# Nanobody design against a Eubacteriales GNAT family N-acetyltransferase

A glutamate on a β-strand marked this site on the target, a GNAT family N-acetyltransferase from Eubacteriales. It offered a binder both a charged side chain and backbone groups free to form hydrogen bonds. Every structure and every gain or loss in binding described here was computed, and none was checked by experiment.

Target sequence: MELTTERCLVRNMMMKDADDVYQVLSDERVMTHIEPAFDIERTKNFIQSAGLCEPPLVYSIVWKMTGKVIGHAIFHLFEKNDYEIGWVLHQNYWGMGIANEVTKELIKYARYLGVESCIIECDERQIASQKVAIKNGFAYEDESDNLKRYRLVL

Starting nanobody: EVQLLESGGGLVQPGGSLRLSCAASGRTVSLYIMAWFRQAPGKERELVSEINSIGNTNYADSVKGRFTISRDNSKNTLYLQMNSLKPEDTAVYYCNALRIFSGGIRQYWGQGTLVTVSS

Here is the predicted structure of the unmutated complex.
Amino acid sequence: MELTTERCLVRNMMMKDADDVYQVLSDERVMTHIEPAFDIERTKNFIQSAGLCEPPLVYSIVWKMTGKVIGHAIFHLFEKNDYEIGWVLHQNYWGMGIANEVTKELIKYARYLGVESCIIECDERQIASQKVAIKNGFAYEDESDNLKRYRLVL
Amino acid sequence: EVQLLESGGGLVQPGGSLRLSCAASGRTVSLYIMAWFRQAPGKERELVSEINSIGNTNYADSVKGRFTISRDNSKNTLYLQMNSLKPEDTAVYYCNALRIFSGGIRQYWGQGTLVTVSS
């Protein structure tokens, strides 16, 4: 995957991304409704298992102005021909419309691939994820495993 | 909700073998990253091995060549084959499943199974 937005590049993870990805996943505020923050070794294992596999489950979000990895995009098979999409961003890049910008590009890519539906799942406390889903036309579907599920039929 | 149940632990002499199993229930875990962690007395829990949804594996240096992780998605089960066991492998072994979802990551843990390597 190599997708360009106005301000970001979404590309395959590389192990060289480890320090930047660590800055995101070790931030307690970023991880508040996710899991306890990662140390560097757990971060490297995550990159290896989720980012360097084929096909990848997650991808680096690169800030074009600096070349730094500011988070990761989530894009993987959910069930049948449905794909789960999402994002995790460094705290310094919240409130800038980046999540929506990346989400729009992921939806376009899913359409190009012939994906039937996109899925967004989030904790009820992850308000930003819910807003991004609704803004992009996702409809609330149900709740499973304490996650709200939103669907966009393509 | 995913529930994980480990089995196969026990007492074994140095050089021996054990096979650990982790049965997952509640949801199919075929798209999850599955892992074995262990915690020896007085030490922090450490990653032993993991296997992602497409079969890529990673091992801690201390177990490479001796341990083999595998999964059987038709049985919703994770395995760890442990060969050439050493006293240093004595620990409680925990199964872990990692879900990558739109909002990030969520982990599920089993209760653990004790492995004791002693003469």

Residues are numbered sequentially along each chain, not by an antibody scheme. The glutamate was the target's E121. In the starting model, the binder's CDR3 ran alongside it, while CDR1, CDR2 and part of the framework lay near the target's N45 to P55 stretch and F78. Each design was made from the best one so far, called the incumbent, and compared with it.

## Design 1: R106K

The interface after R106K was predicted to be about as stable as before. In CDR3, R106 had formed salt bridges with the target's D123 and D145, hydrogen-bonded to the D145 backbone and rested against L147. Lysine kept the charge but only grazed E35, D145, N146 and L147. Since those bonds went at no evident cost, they probably contributed little, as is common for salt bridges that compete with water. The starting nanobody remained the incumbent.

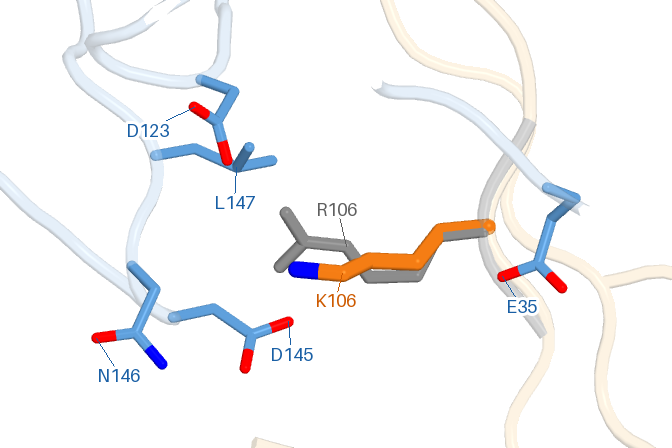
R106K beside the target's D123, D145 and L147, with the old side chain in gray, the new one in orange and target residues in blue. These views use one predicted model apiece and draw its polar contacts as dashes; the text goes by what most predictions agree on, which may be fewer bonds.

## Design 2: N58S+Q107H

N58S+Q107H left the nanobody an equally good binder by prediction. Serine at CDR2 position 58 gave up the asparagine's contact with the target's Q48. In CDR3, H107 kept the glutamine's backbone hydrogen bond to the target's E35 and added side-chain bonds to E35 and R42. A loss and a gain may have cancelled, or neither may have mattered much. Neither change was kept.

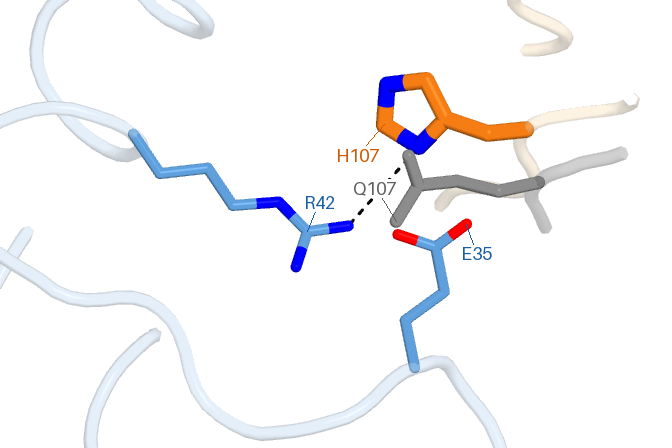
Q107H with the target's E35 and R42.

## Design 3: R27K

Against the target, the R27K variant performed on par with the incumbent in the model. R27, in CDR1, sat close to the target's R149, a potentially repulsive pairing. Lysine put another positive charge in the same neighborhood, so the electrostatics probably changed little. The arginine stayed.

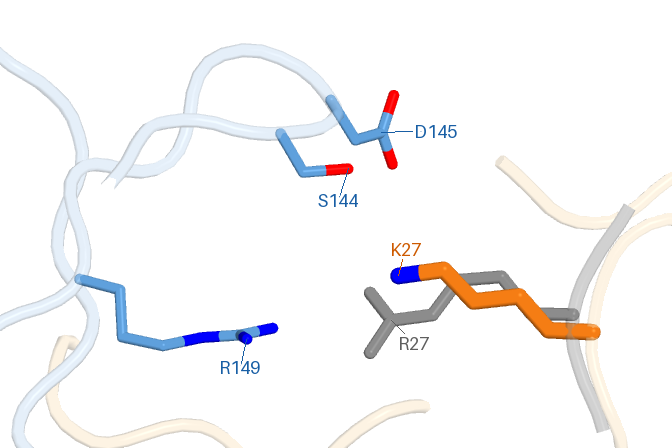
R27K near the target's S144, D145 and R149.

## Design 4: S53R+N96L+I105F

The affinity of S53R+N96L+I105F was estimated to be higher than the incumbent's. In CDR3, I105 had touched the target's F38 and F46. Phenylalanine kept both and also reached L25, M31, I34 and E35, filling more of a largely nonpolar pocket. In CDR2, S53 had only brushed the target's L57, whereas R53 lay against F78 and hydrogen-bonded to its backbone. L96 came lightly against the target's S49, where N96 had had no lasting partner.

The binder also shifted on the target. Its framework F37 met N45 and S49, and its R27 moved away from R149, while its L31 and E50 lost their contacts with F78 and S49, respectively. The fuller pocket was an attractive explanation, but the gain could not be assigned to any one change. All three were carried forward in the new incumbent.

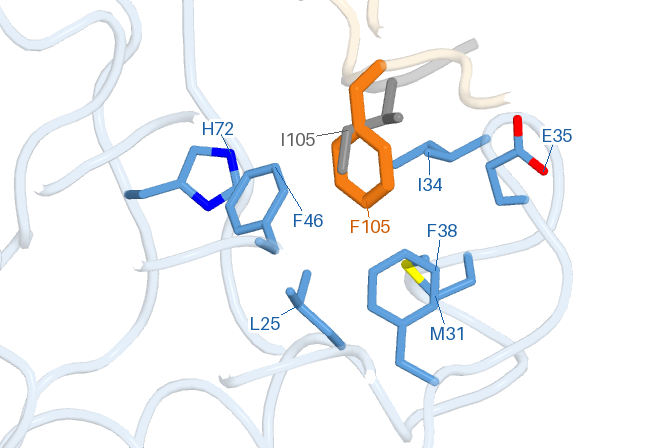
I105F among the target's L25, M31, I34, F38 and F46.

## Design 5: R106W

Modelling of R106W against the target placed it above the incumbent. Tryptophan gave up the arginine's salt bridge and hydrogen bond with the target's D145 but stayed against L147. Elsewhere, the binder's F105 reached H72 and its W109 met N45, while its F101 lost C122. A broad ring plausibly covered the leucine better than a flexible charged chain had. That fitted design 1, where the salt bridges had also seemed dispensable. W106 joined the incumbent.

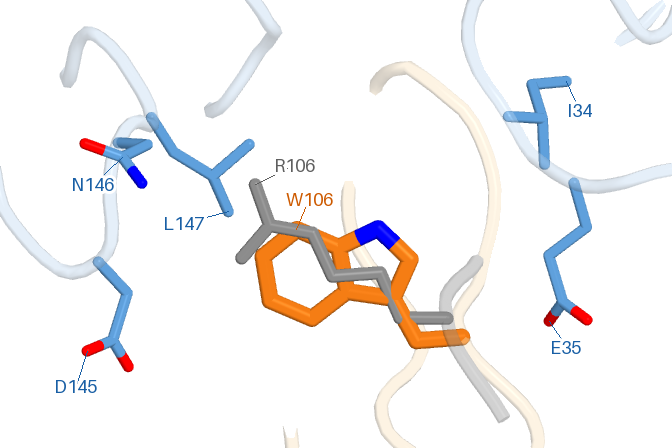
R106W with the target's D145, N146 and L147.

## Design 6: Q107Y

The modelled interface after Q107Y was less stable. Tyrosine preserved the glutamine's backbone hydrogen bond to the target's E35 and its contact with F38. It also extended to N45 and F46, bonding to their backbones. However, the binder's framework L47 lost its hold on the target's Q48. The ring may have wedged the framework away from that helix, although the contacts did not clearly explain the loss. Q107 was retained.

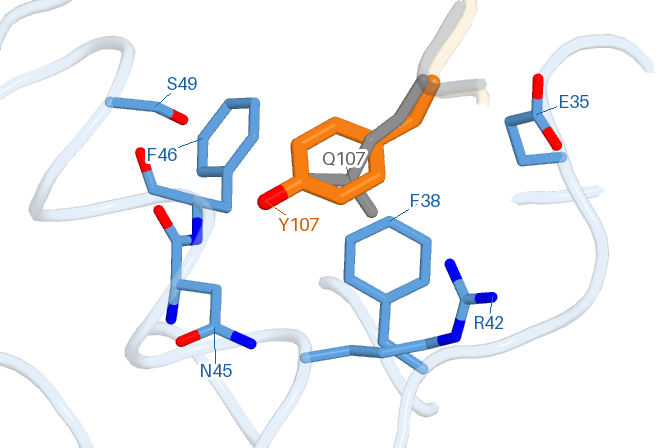
Q107Y with the target's E35, F38, N45 and F46.

## Design 7: I100F+S102T+W106Y

I100F+S102T+W106Y made the nanobody a far weaker binder by prediction. In CDR3, S102 had sat in a network of hydrogen bonds with the target's E84, I85, W87 and E121. Threonine kept only the backbone bond to E121. F100 occupied much the same nonpolar patch as isoleucine but lost the backbone bond to the target's H76. Y106 stayed on L147 and bonded to the D145 backbone.

Threonine's extra methyl group may have been too much for a tight polar slot, though the other changes could have shared the blame. None was kept.

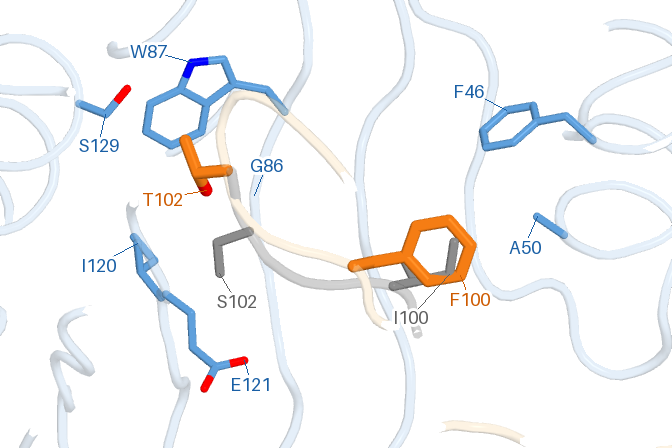
S102T and I100F with the target's F46, A50, W87, I120 and E121.

## Design 8: F101A

Against the target, F101A performed far worse than the incumbent in the model. The CDR3 phenylalanine had lain across the target's E121 and L147, which alanine could scarcely reach. The binder's neighboring I100 also lost F46 and H76, and its L47 lost the bond to Q48. As a lone change, this suggested that the ring both buried surface and steadied the loop around it. F101 stayed.

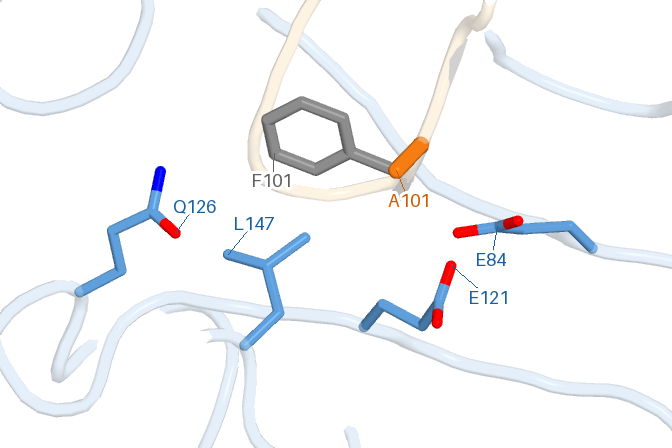
F101A with the target's E84, E121, Q126 and L147.

## Design 9: N56V+L98F+S102Y

The affinity of N56V+L98F+S102Y was estimated to be far lower than the incumbent's. No reliable bound arrangement emerged, so the new contacts could not be read. Beforehand, the binder's N56 had just skimmed the target's P55, L98 had rested on S49 and A50, and S102 had held its hydrogen-bond network. Tyrosine in a space fitted to serine was the likeliest problem, but it was not tested alone. The incumbent was unchanged.

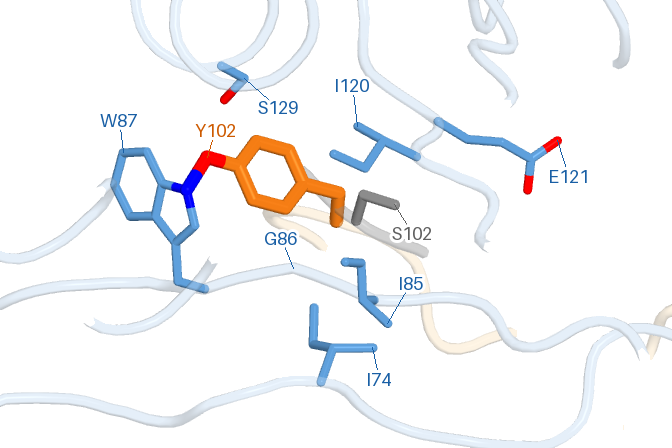
S102Y with the target's I85, G86, W87, I120 and E121.

## Design 10: I100T

Modelling placed I100T level with the incumbent. Isoleucine had contacted the target's F46, A50, L57, V58, I74 and H76. Threonine gave up most of that packing but kept L57 and the backbone bond to H76, and its hydroxyl added another bond to that histidine. The binder's L98 also moved against F46. These gains may have offset the lost nonpolar contact. With no advantage shown, I100 remained.

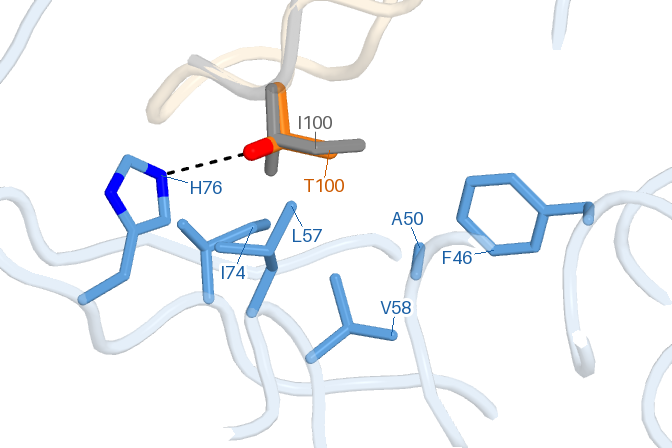
I100T with the target's F46, L57, V58, I74 and H76.

## Design 11: G104I

The interface after G104I was predicted to be much less stable, and the model could not settle on a placement for the binder. G104, in CDR3, had made only glancing contact with the target's I34, I74 and V88. Those nonpolar neighbors did not make it a cavity to fill. Isoleucine probably either collided with them or ruled out a backbone shape that glycine allowed. G104 was kept.

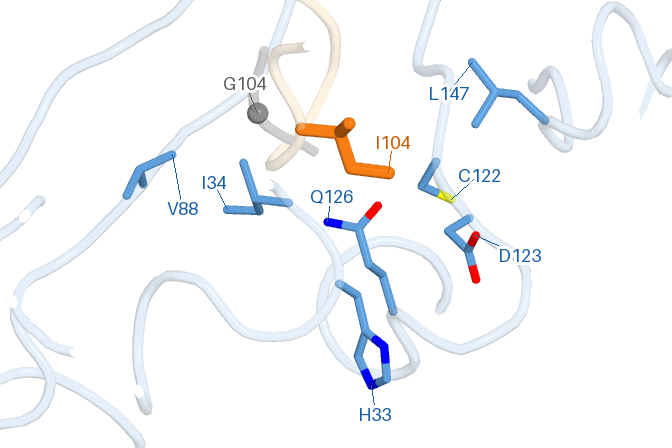
G104I with the target's H33, I34, V88 and C122.

## Design 12: L96F+L98K+S102A

L96F+L98K+S102A left the nanobody a much weaker predicted binder. Without the serine hydroxyl, A102 lost the bonds to the target's E84, I85 and W87, holding only E121 and Q126 through its backbone. K98 traded leucine's packing against S49 and A50 for a bond to the S49 backbone and contact with L57. F96 lost the leucine's faint touch on S49.

The binder shifted, and its framework lost contacts with N45 and Q48. Loss of the hydroxyl was a plausible cause, though inseparable from the other changes. All three were dropped.

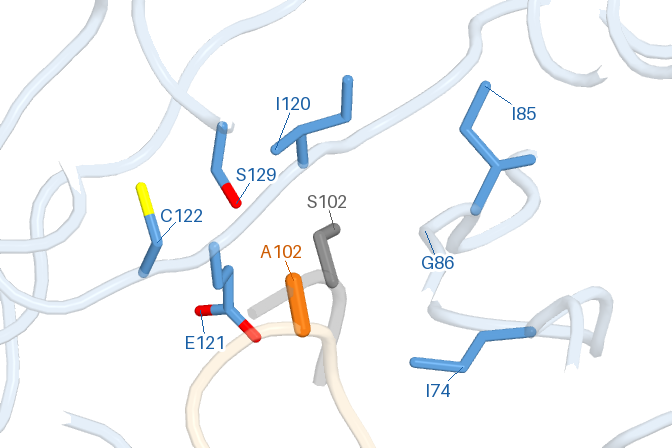
S102A with the target's I85, G86, I120, E121 and S129.

## Design 13: G103D+G104P+Q107V

Against the target, G103D+G104P+Q107V performed far worse than the incumbent in the model, yielding no dependable complex. The backbone of the binder's G103 had bonded to the target's E121 and Q126, and that of Q107 to E35. Aspartate would have brought a negative charge near E121, and proline would have restricted the loop next to it. Design 11 had already shown position 104 to be sensitive, but the share of each change here was unknown. The incumbent stood.

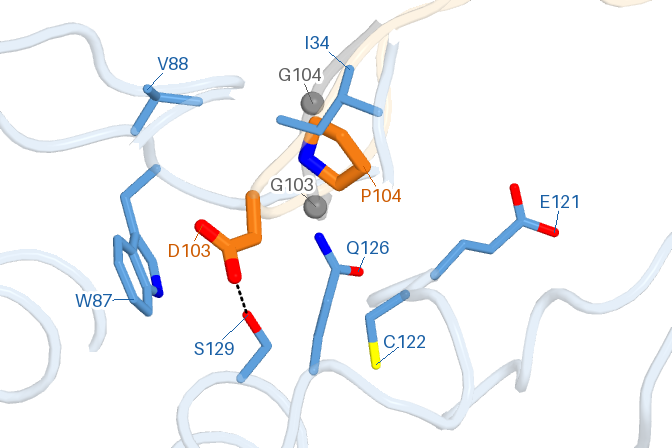
G103D and G104P with the target's I34, W87, E121 and Q126.

## Design 14: F105V+W106E

The affinity of F105V+W106E was estimated to be lower than the incumbent's. V105 reached only the target's F38 and F46, leaving the rest of the phenylalanine's pocket. E106 bonded to the target's E35 through its backbone but abandoned L147, and it put a negative charge on an already acidic surface. Either lost ring could have accounted for the decline, and both were retained.

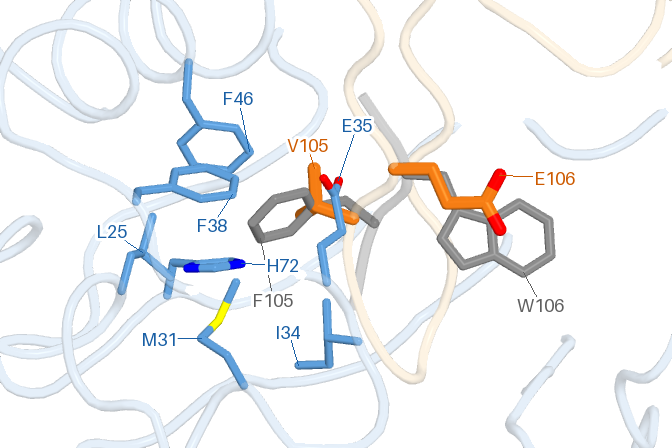
F105V and W106E with the target's L25, M31, E35, F38 and F46.

## Design 15: L96F

Modelling placed L96F below the incumbent. At the base of CDR3, phenylalanine pressed more fully against the target's S49 than leucine had, but the binder's L47 lost its backbone bond to Q48. The bulkier ring may have disturbed how the framework sat on that helix. This change could therefore have contributed to the loss in design 12. L96 stayed.

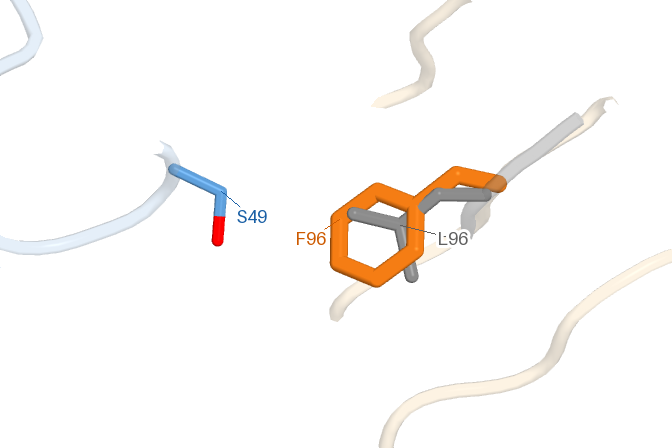
L96F beside the target's S49.

## Design 16: I33A+R53N

The interface after I33A+R53N was predicted to be more stable. In CDR1, alanine largely withdrew from the target's L57, which isoleucine had touched. In CDR2, N53 kept the arginine's hydrogen bonds to the backbones of L77 and F78 without lying against F78. The binder's L31 regained F78, its E50 met S49, and its N56 settled on P55. Smaller side chains may have let these loops seat more closely, though neither change was isolated. Both were carried forward.

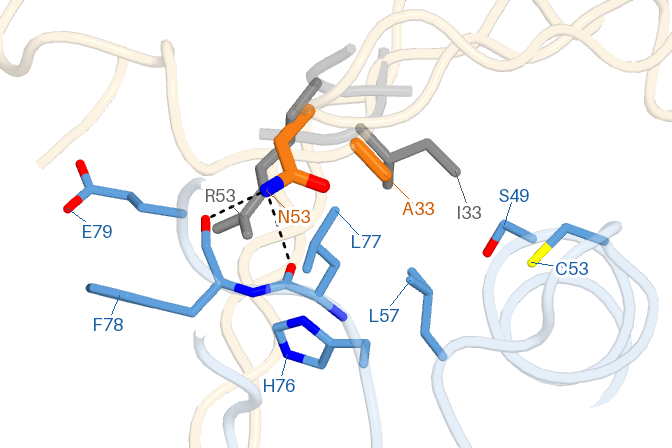
R53N and I33A with the target's L57, L77 and F78.

## The resulting nanobody

Design 16 was the best overall and was predicted to bind far better than the start. It differed from the starting nanobody by I33A+S53N+N96L+I105F+R106W.

Final sequence: EVQLLESGGGLVQPGGSLRLSCAASGRTVSLYAMAWFRQAPGKERELVSEINNIGNTNYADSVKGRFTISRDNSKNTLYLQMNSLKPEDTAVYYCLALRIFSGGFWQYWGQGTLVTVSS

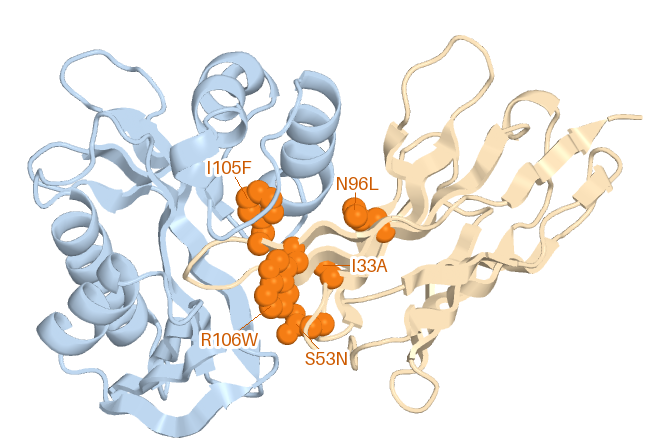
The final complex, with the target in pale blue, the binder in pale orange and the side chains that differ from the start as orange spheres.

## What the target wanted from a binder

The predictions favored a CDR3 with a slim center flanked by aromatic rings. The binder's S102 and G103 hydrogen-bonded along the target's strands around E84, W87 and E121, with G104 completing the turn and R99 pairing with both glutamates. Every design that replaced S102, G103 or G104 fared far worse, although only G104 was changed alone.

The favored rings were F101 over the target's E121 and L147, F105 in the pocket lined by L25, M31, I34, F38 and F46, and W106 against L147. The evidence was most direct for F101 and W106. Position 100 accepted isoleucine or threonine, with its backbone bonded to the target's H76. Outside CDR3, the predictions favored the pairing of a small residue at 33 with a short polar one at 53 that could bond to the L77 and F78 backbone.

They argued against crowding the glycine turn, stripping the flanking rings, or placing phenylalanine at 96 or tyrosine at 107, where added contact came with weaker predicted binding.